# Side-chain swaps in a nanobody against a bacterial transcriptional regulator

This site on a bacterial transcriptional regulator poses a mixed chemical problem. Arginines, a lysine and acidic groups lie among prolines and other nonpolar side chains, so a binder must fit the surface while compensating charged groups for the water it displaces.

Target sequence: MTKALPTRSCPVAAFQKMISGKYKLRIVWDLKDGPRRYGEIRSGLLRGSSGSAEITPRVLSRELKALTTSGLIDRKDFGEVPPKVEYRLTRKGKSFVPVVAAIREWGERHLGETVAPADAAE

Starting nanobody (VHH): QVQLQESGGGLVQAGGSLRLSCAASEHTDDLILMGWFRQAPGKEREFVAAIDWDSGNPYYADSVKGRFTISRDNAKRTQYLQMSSLKPEDTAVYYCAAAFDLDGNLKSSDFDYWGQGTQVTVSS

Modelled complex:
Amino acid sequence: MTKALPTRSCPVAAFQKMISGKYKLRIVWDLKDGPRRYGEIRSGLLRGSSGSAEITPRVLSRELKALTTSGLIDRKDFGEVPPKVEYRLTRKGKSFVPVVAAIREWGERHLGETVAPADAAE
Amino acid sequence: QVQLQESGGGLVQAGGSLRLSCAASEHTDDLILMGWFRQAPGKEREFVAAIDWDSGNPYYADSVKGRFTISRDNAKRTQYLQMSSLKPEDTAVYYCAAAFDLDGNLKSSDFDYWGQGTQVTVSS
């Protein structure tokens, strides 16, 4: 598909737009181990953000919506009482996990001192 | 800020029907749950119905199940509560409510935004 992609159409630029924002890569990484509920995702993000401002419900919902729109995650409402809703990686989202792993590995090698305290809290 | 506007309340005889509407302001793409609570004089606000905006799955309090139907119109960002077989005990102020997530027990504390309320009065 190449209708006038800005001729400058670059898969890296498209990728950057897809993952823009503070939490998308971390959400994908947290979901690699299986489906999670909204509160579990939020708690995981807070634990990994030593000294960071608390992520608000609105920001998290917006990030989850963007990931859903990009086709990386699915939201499943089980329709149960009490209510149960889970987020999980799609097949496309699962295929993205090795990319996030490479970013994480690169960060460990090159950003060590500035990354270690937050990651160590895991 | 999300603003919610209810309409459709009024006076109706027992056994009758009413349809409530609640429209959400622009920038509501991140709201996932919309619903209704009601409060009769001297009582606590109680859950009536909710709809998951993404899935379309409805949820109802036992006291209204089978008589009330909640629905949504995504294009208009509006939810509807069709109330049928109304009883005097349904008399209350009905509040539209919305939330960013469905990870609670449908209690009033699980909802982030509230409308001003619309009165429904069911006469015998």

Nothing here is measured: all structures and binding effects are computed predictions. Each candidate carries script-chosen swaps made in the incumbent, the best design so far. Numbering is sequential along each chain rather than by an antibody scheme, and residues are the binder's unless assigned to the target.

## The helical face

The first candidate is Asp30Asn/Tyr113Arg. In CDR1, Asp30 forms salt bridges with target Arg58 and Arg62 and a backbone hydrogen bond to target Ser61; in CDR3, Tyr113 grazes target Arg58. The pair is expected to weaken the complex greatly. No reliable pose emerges, but removing an acid and adding a base plausibly disfavors this arginine-rich patch.

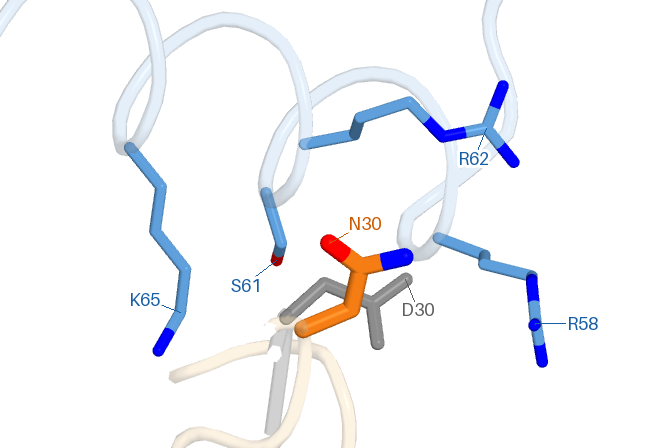
Asp30Asn near target Arg58, Ser61 and Arg62, with the old side chain gray, the new one orange and target residues blue. The close-ups each come from a single predicted structure, whose polar contacts are dashed; the text follows the consensus of the predictions, so the two can differ.

Phe100Tyr/Asp101Phe alters CDR3, where Phe100 lies against target Pro57, Arg58 and Ser61, and Asp101 against target Tyr38. This variant is predicted to be much the stronger binder and becomes the incumbent. Tyr100 retains a backbone hydrogen bond to target Ser61, while Phe101 spans target Tyr38 and Pro57. An aromatic side chain probably suits those rings better than a carboxylate, although neither swap is tested alone.

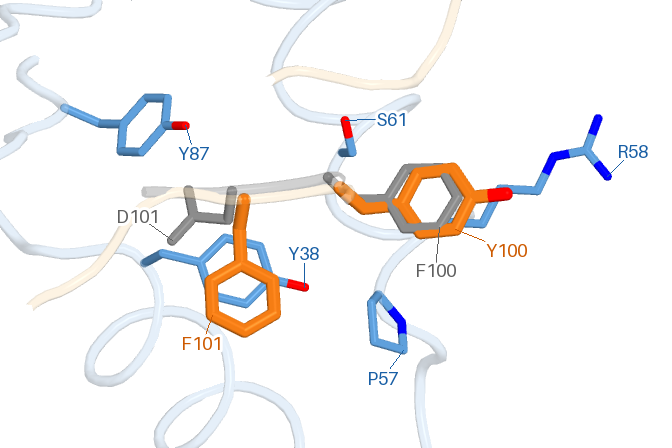
Phe100Tyr/Asp101Phe with target Tyr38, Pro57, Arg58 and Ser61.

## The loop between the strands

In Asn57Phe/Gly104Asp, the outgoing CDR2 asparagine hydrogen-bonds to the side chain and backbone of target Asp77, and the CDR3 glycine shares a backbone hydrogen bond with target Pro83. The predicted interface is about as good as that of the incumbent, which stays. Phe57 rests on target Gly79, a contact Tyr59 loses, and Asp104 skims target Arg37, Pro82 and Pro83. New packing may offset the missing hydrogen bonds.

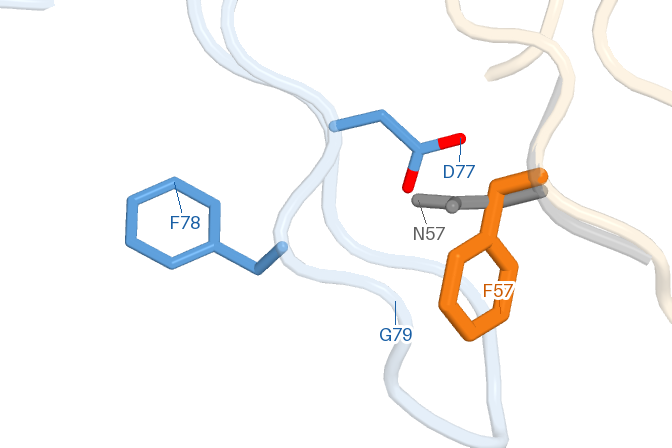
Asn57Phe beside target Asp77, Phe78 and Gly79.

Asn105Gly/Leu106Phe changes two CDR3 neighbors: Asn105 brushes target Pro82, and Leu106 leans on target Pro83. With these swaps, the modelled binder grips better, and both are carried forward. Phe106 keeps the contact with target Pro83, which Gly105 just reaches. A flat ring may cover proline better, and glycine may help the loop settle, but their contributions cannot be separated.

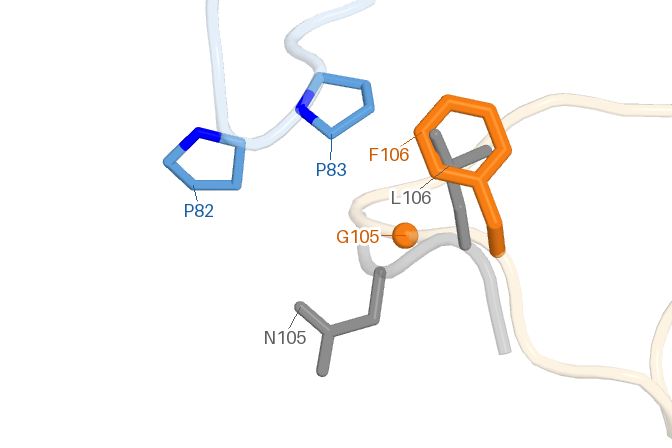
Asn105Gly/Leu106Phe beside target Pro82 and Pro83.

## Between helix and strands

Leu31Ile/Ile32Asn falls in CDR1, where Leu31 has no persistent target contact and Ile32 lightly touches target Ser61 and Arg75. The computed verdict is detrimental. Asn32 hydrogen-bonds to target Ser61 and Lys65, and Phe101 gains packing, but Tyr100 loses its bond to target Ser61, Asp103 its bond to target Gly39, and Asp54 its packing against target Arg75. The new contacts seem not to repay those disturbed.

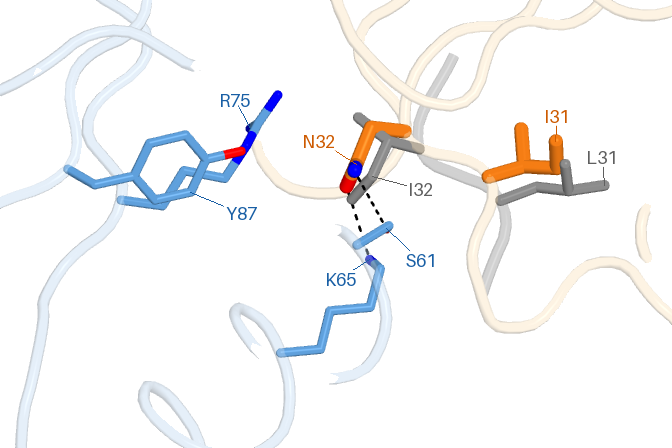
Leu31Ile/Ile32Asn near target Ser61, Lys65 and Arg75.

Ile32Asn/Leu102Met combines the same asparagine with a swap of CDR3 Leu102, which nestles against target Pro83 and Val85. The combination is expected to weaken the complex. Asn32 bonds as before, and Tyr100 again loses its backbone bond. Met102 gives up target Val85 and Tyr59 leaves target Pro83, so either swap could be responsible.

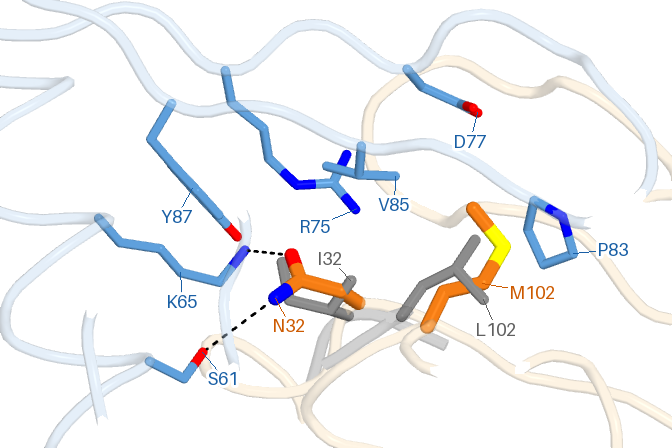
Ile32Asn/Leu102Met with target Ser61, Lys65, Arg75, Pro83 and Val85.

Thr28Ser/Ile32Asn replaces the lightly engaged Ile32 together with CDR1 Thr28, which makes no lasting target contact. This variant is predicted to bind more weakly than the incumbent. Much the same rearrangement appears, and Asp29 loses its backbone hydrogen bond to target Lys65. The recurring pattern suggests that Asn32 competes with Tyr100 for target Ser61.

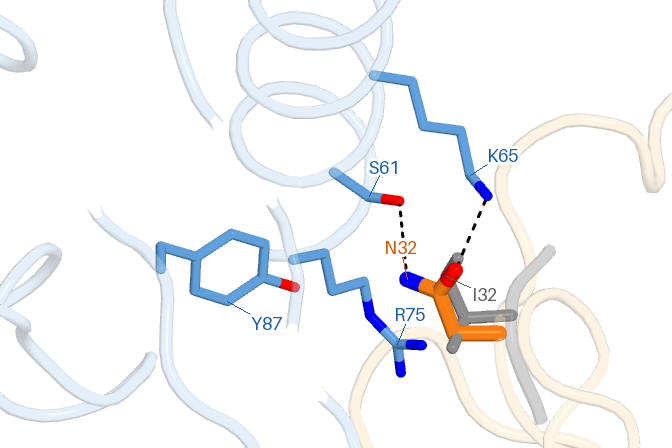
Ile32Asn near target Ser61, Lys65 and Arg75.

Thr28Ser/Leu102Met leaves Ile32 alone, changing the unengaged threonine and the leucine on target Pro83 and Val85. Its modelled interface is worse than the incumbent's. Ser28 remains unengaged, and Met102 holds only target Pro83. Branched leucine probably fits against target Val85 better than flexible methionine, though an indirect cost from Ser28 remains possible.

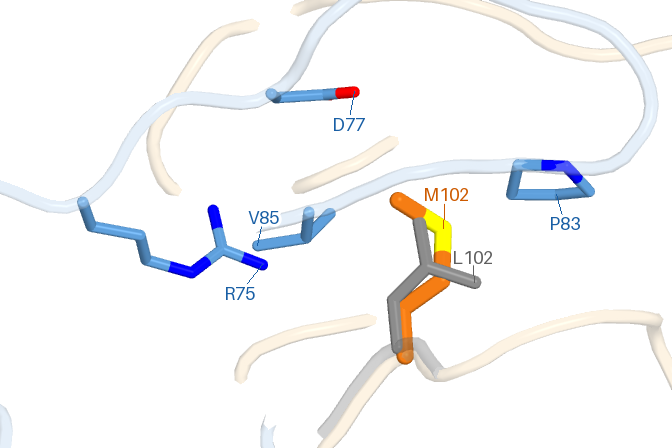
Leu102Met among target Arg75, Asp77, Pro83 and Val85.

Ile32Gly/Phe106Val replaces the isoleucine bordering target Ser61 and Arg75 and the ring on target Pro83. With these swaps, the predicted grip is far worse. Gly32 grazes only target Arg75, and Val106 still meets the proline. Asp54 gains a salt bridge to target Lys65, while Asn57 loses its bond to the backbone of target Asp77. Reduced nonpolar bulk at either site may explain the decline.

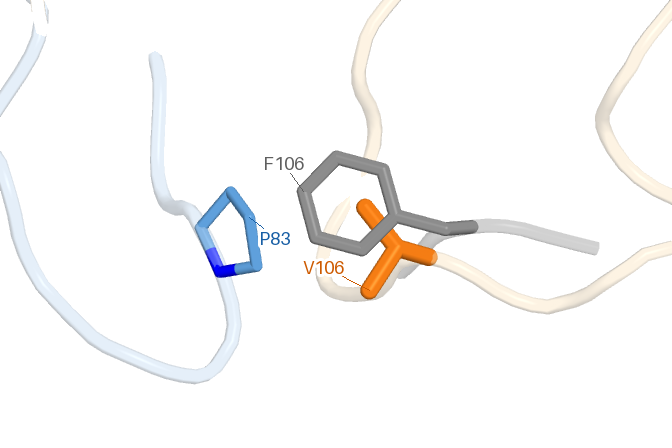
Phe106Val beside target Pro83.

## The strand surface and its rim

Asp54Gln/Gly105Asp changes a CDR2 acid salt-bridged to target Arg75 and the glycine at the edge of target Pro83. The computed effect is strongly detrimental. Gln54 lies against the arginine without pairing charges, and Asp105 only brushes target Pro82. The missing salt bridge is a likely cause, possibly compounded by lost loop flexibility.

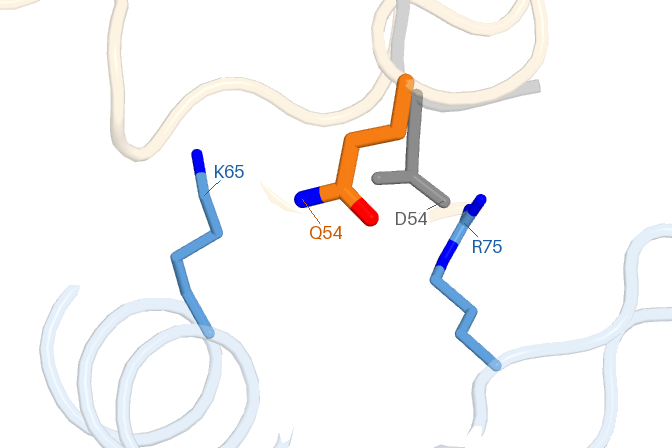
Asp54Gln near target Lys65 and Arg75.

Asp54Phe/Gly104Lys replaces the same acid along with Gly104, now in faint contact with target Pro82 and Pro83. A much weaker complex is expected. Phe54 meets target Thr68 and Arg75, while Lys104 finds no stable partner. Packing apparently cannot substitute for the ion pair, although the lysine may carry its own cost.

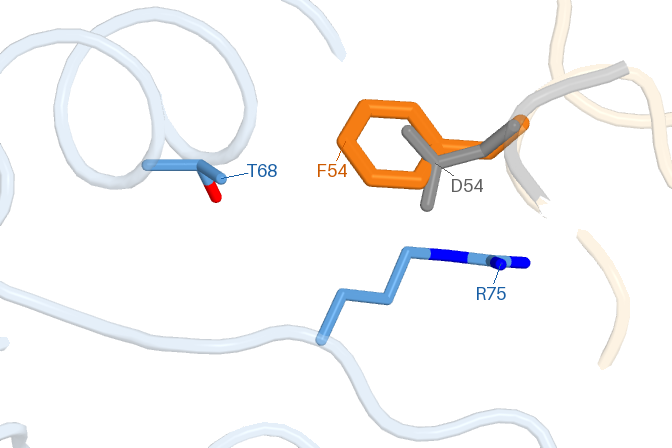
Asp54Phe near target Thr68 and Arg75.

Tyr59Asn/Gly105Ile involves a CDR2 tyrosine that hydrogen-bonds to target Asp77 and covers target Gly79 and Pro83, plus the glycine beside that proline. The variant is predicted to be by far the weaker binder. Both new residues make only glancing contacts, and Asn57 loses its bond to the target backbone. Asparagine is probably too short to reproduce tyrosine's bonding and packing; Ile105 may also contribute.

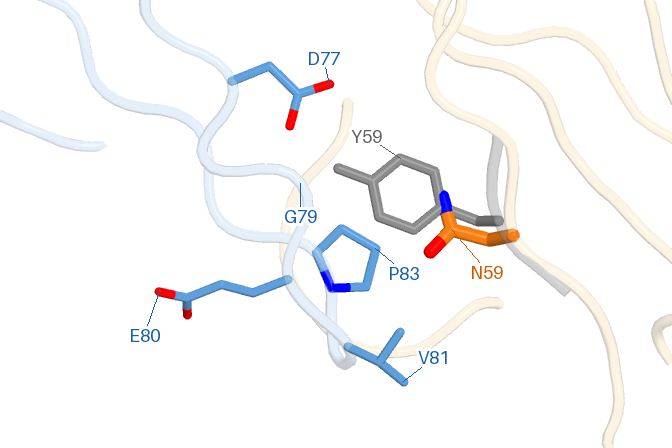
Tyr59Asn with target Asp77, Gly79, Glu80, Val81 and Pro83.

## Across the CDR3 footprint and its neighbors

Ile32Ala/Gly105Arg alters two light contacts, the first with target Ser61 and Arg75, the second with target Pro83. The predicted interface falls far below the incumbent's. Ala32 skims target Arg75, Asp54 stops packing against it, and Arg105 has no consistent partner. These modest contact changes do not explain so large a loss.

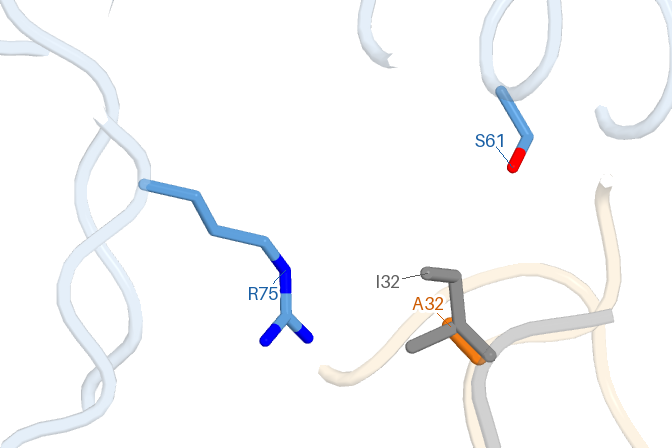
Ile32Ala near target Ser61 and Arg75.

Asp54Leu/Leu102Gly swaps the acid paired with target Arg75 and the leucine seated on target Pro83 and Val85. The modelled binder grips far worse. Leu54 keeps packing but has no salt bridge, Gly102 scarcely reaches the target, and Asp103 rearranges its contacts. Lost charge pairing and lost nonpolar surface plausibly both matter.

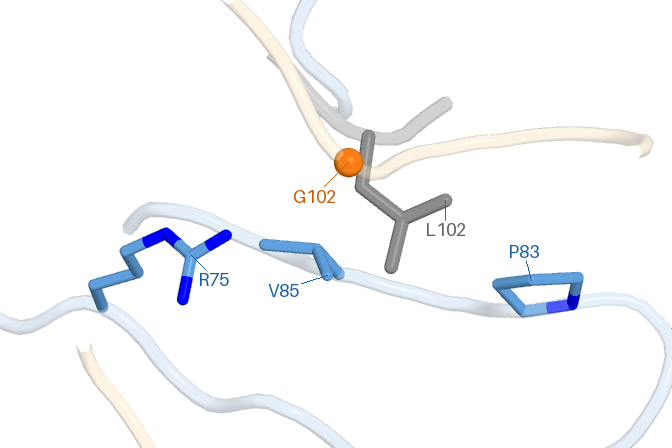
Leu102Gly near target Arg75, Pro83 and Val85.

Phe101Ala/Gly105Val replaces the ring spanning target Tyr38 and Pro57 and the glycine near target Pro83. The computed verdict is severely detrimental. Ala101 retains only target Tyr38, Val105 makes no lasting contact, and Asp54 loses its salt bridge to target Arg75. This fits a role for the ring, but every replacement of Gly105 also accompanies a large decline, so the cause is unresolved.

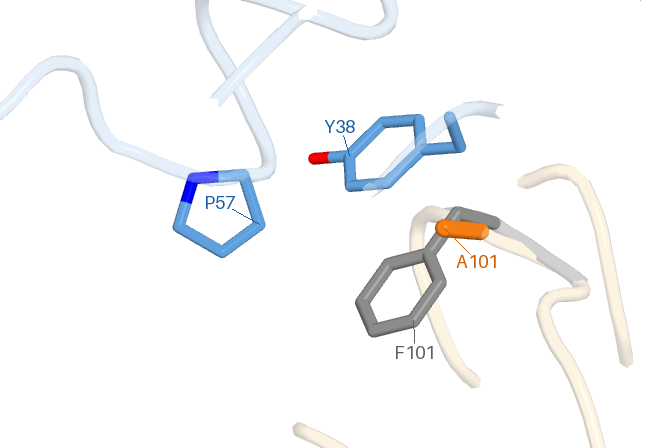
Phe101Ala beside target Tyr38 and Pro57.

## The whole interface

The best design carries Phe100Tyr/Asp101Phe/Asn105Gly/Leu106Phe. It is predicted to bind far better than the starting nanobody, with a confidently modelled interface.

Final sequence: QVQLQESGGGLVQAGGSLRLSCAASEHTDDLILMGWFRQAPGKEREFVAAIDWDSGNPYYADSVKGRFTISRDNAKRTQYLQMSSLKPEDTAVYYCAAAYFLDGGFKSSDFDYWGQGTQVTVSS

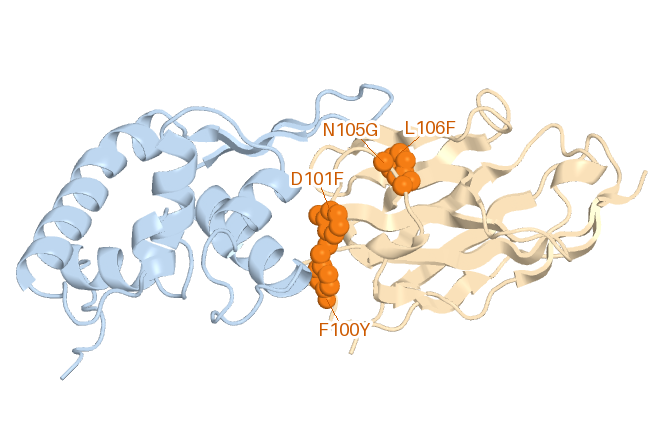
The final complex, with the target pale blue, the binder pale orange and side chains that differ from the start as orange spheres.

The predictions favor acids opposite the target's arginines: Asp30 for target Arg62, Asp52 and Asp54 for target Arg75, and Asp103 for target Arg37. Ser55, Asn57 and Tyr59 supply hydrogen bonds to target Asp77, although position 57 tolerates phenylalanine alongside Gly104Asp.

In CDR3, they favor aromatic rings at 100 and 101 around target Pro57 and Tyr38, leucine at 102 against target Pro83 and Val85, and glycine at 105 followed by phenylalanine on target Pro83. In CDR1, isoleucine is preferred at 32 despite its slight contacts.

Because all swaps come in pairs, these preferences remain inferences. They argue against neutralizing Asp30 or Asp54, shrinking the side chains at 32, 59, 101, 102 or 106, enlarging Gly105, and adding hydrogen bonds at position 32 at the expense of established contacts.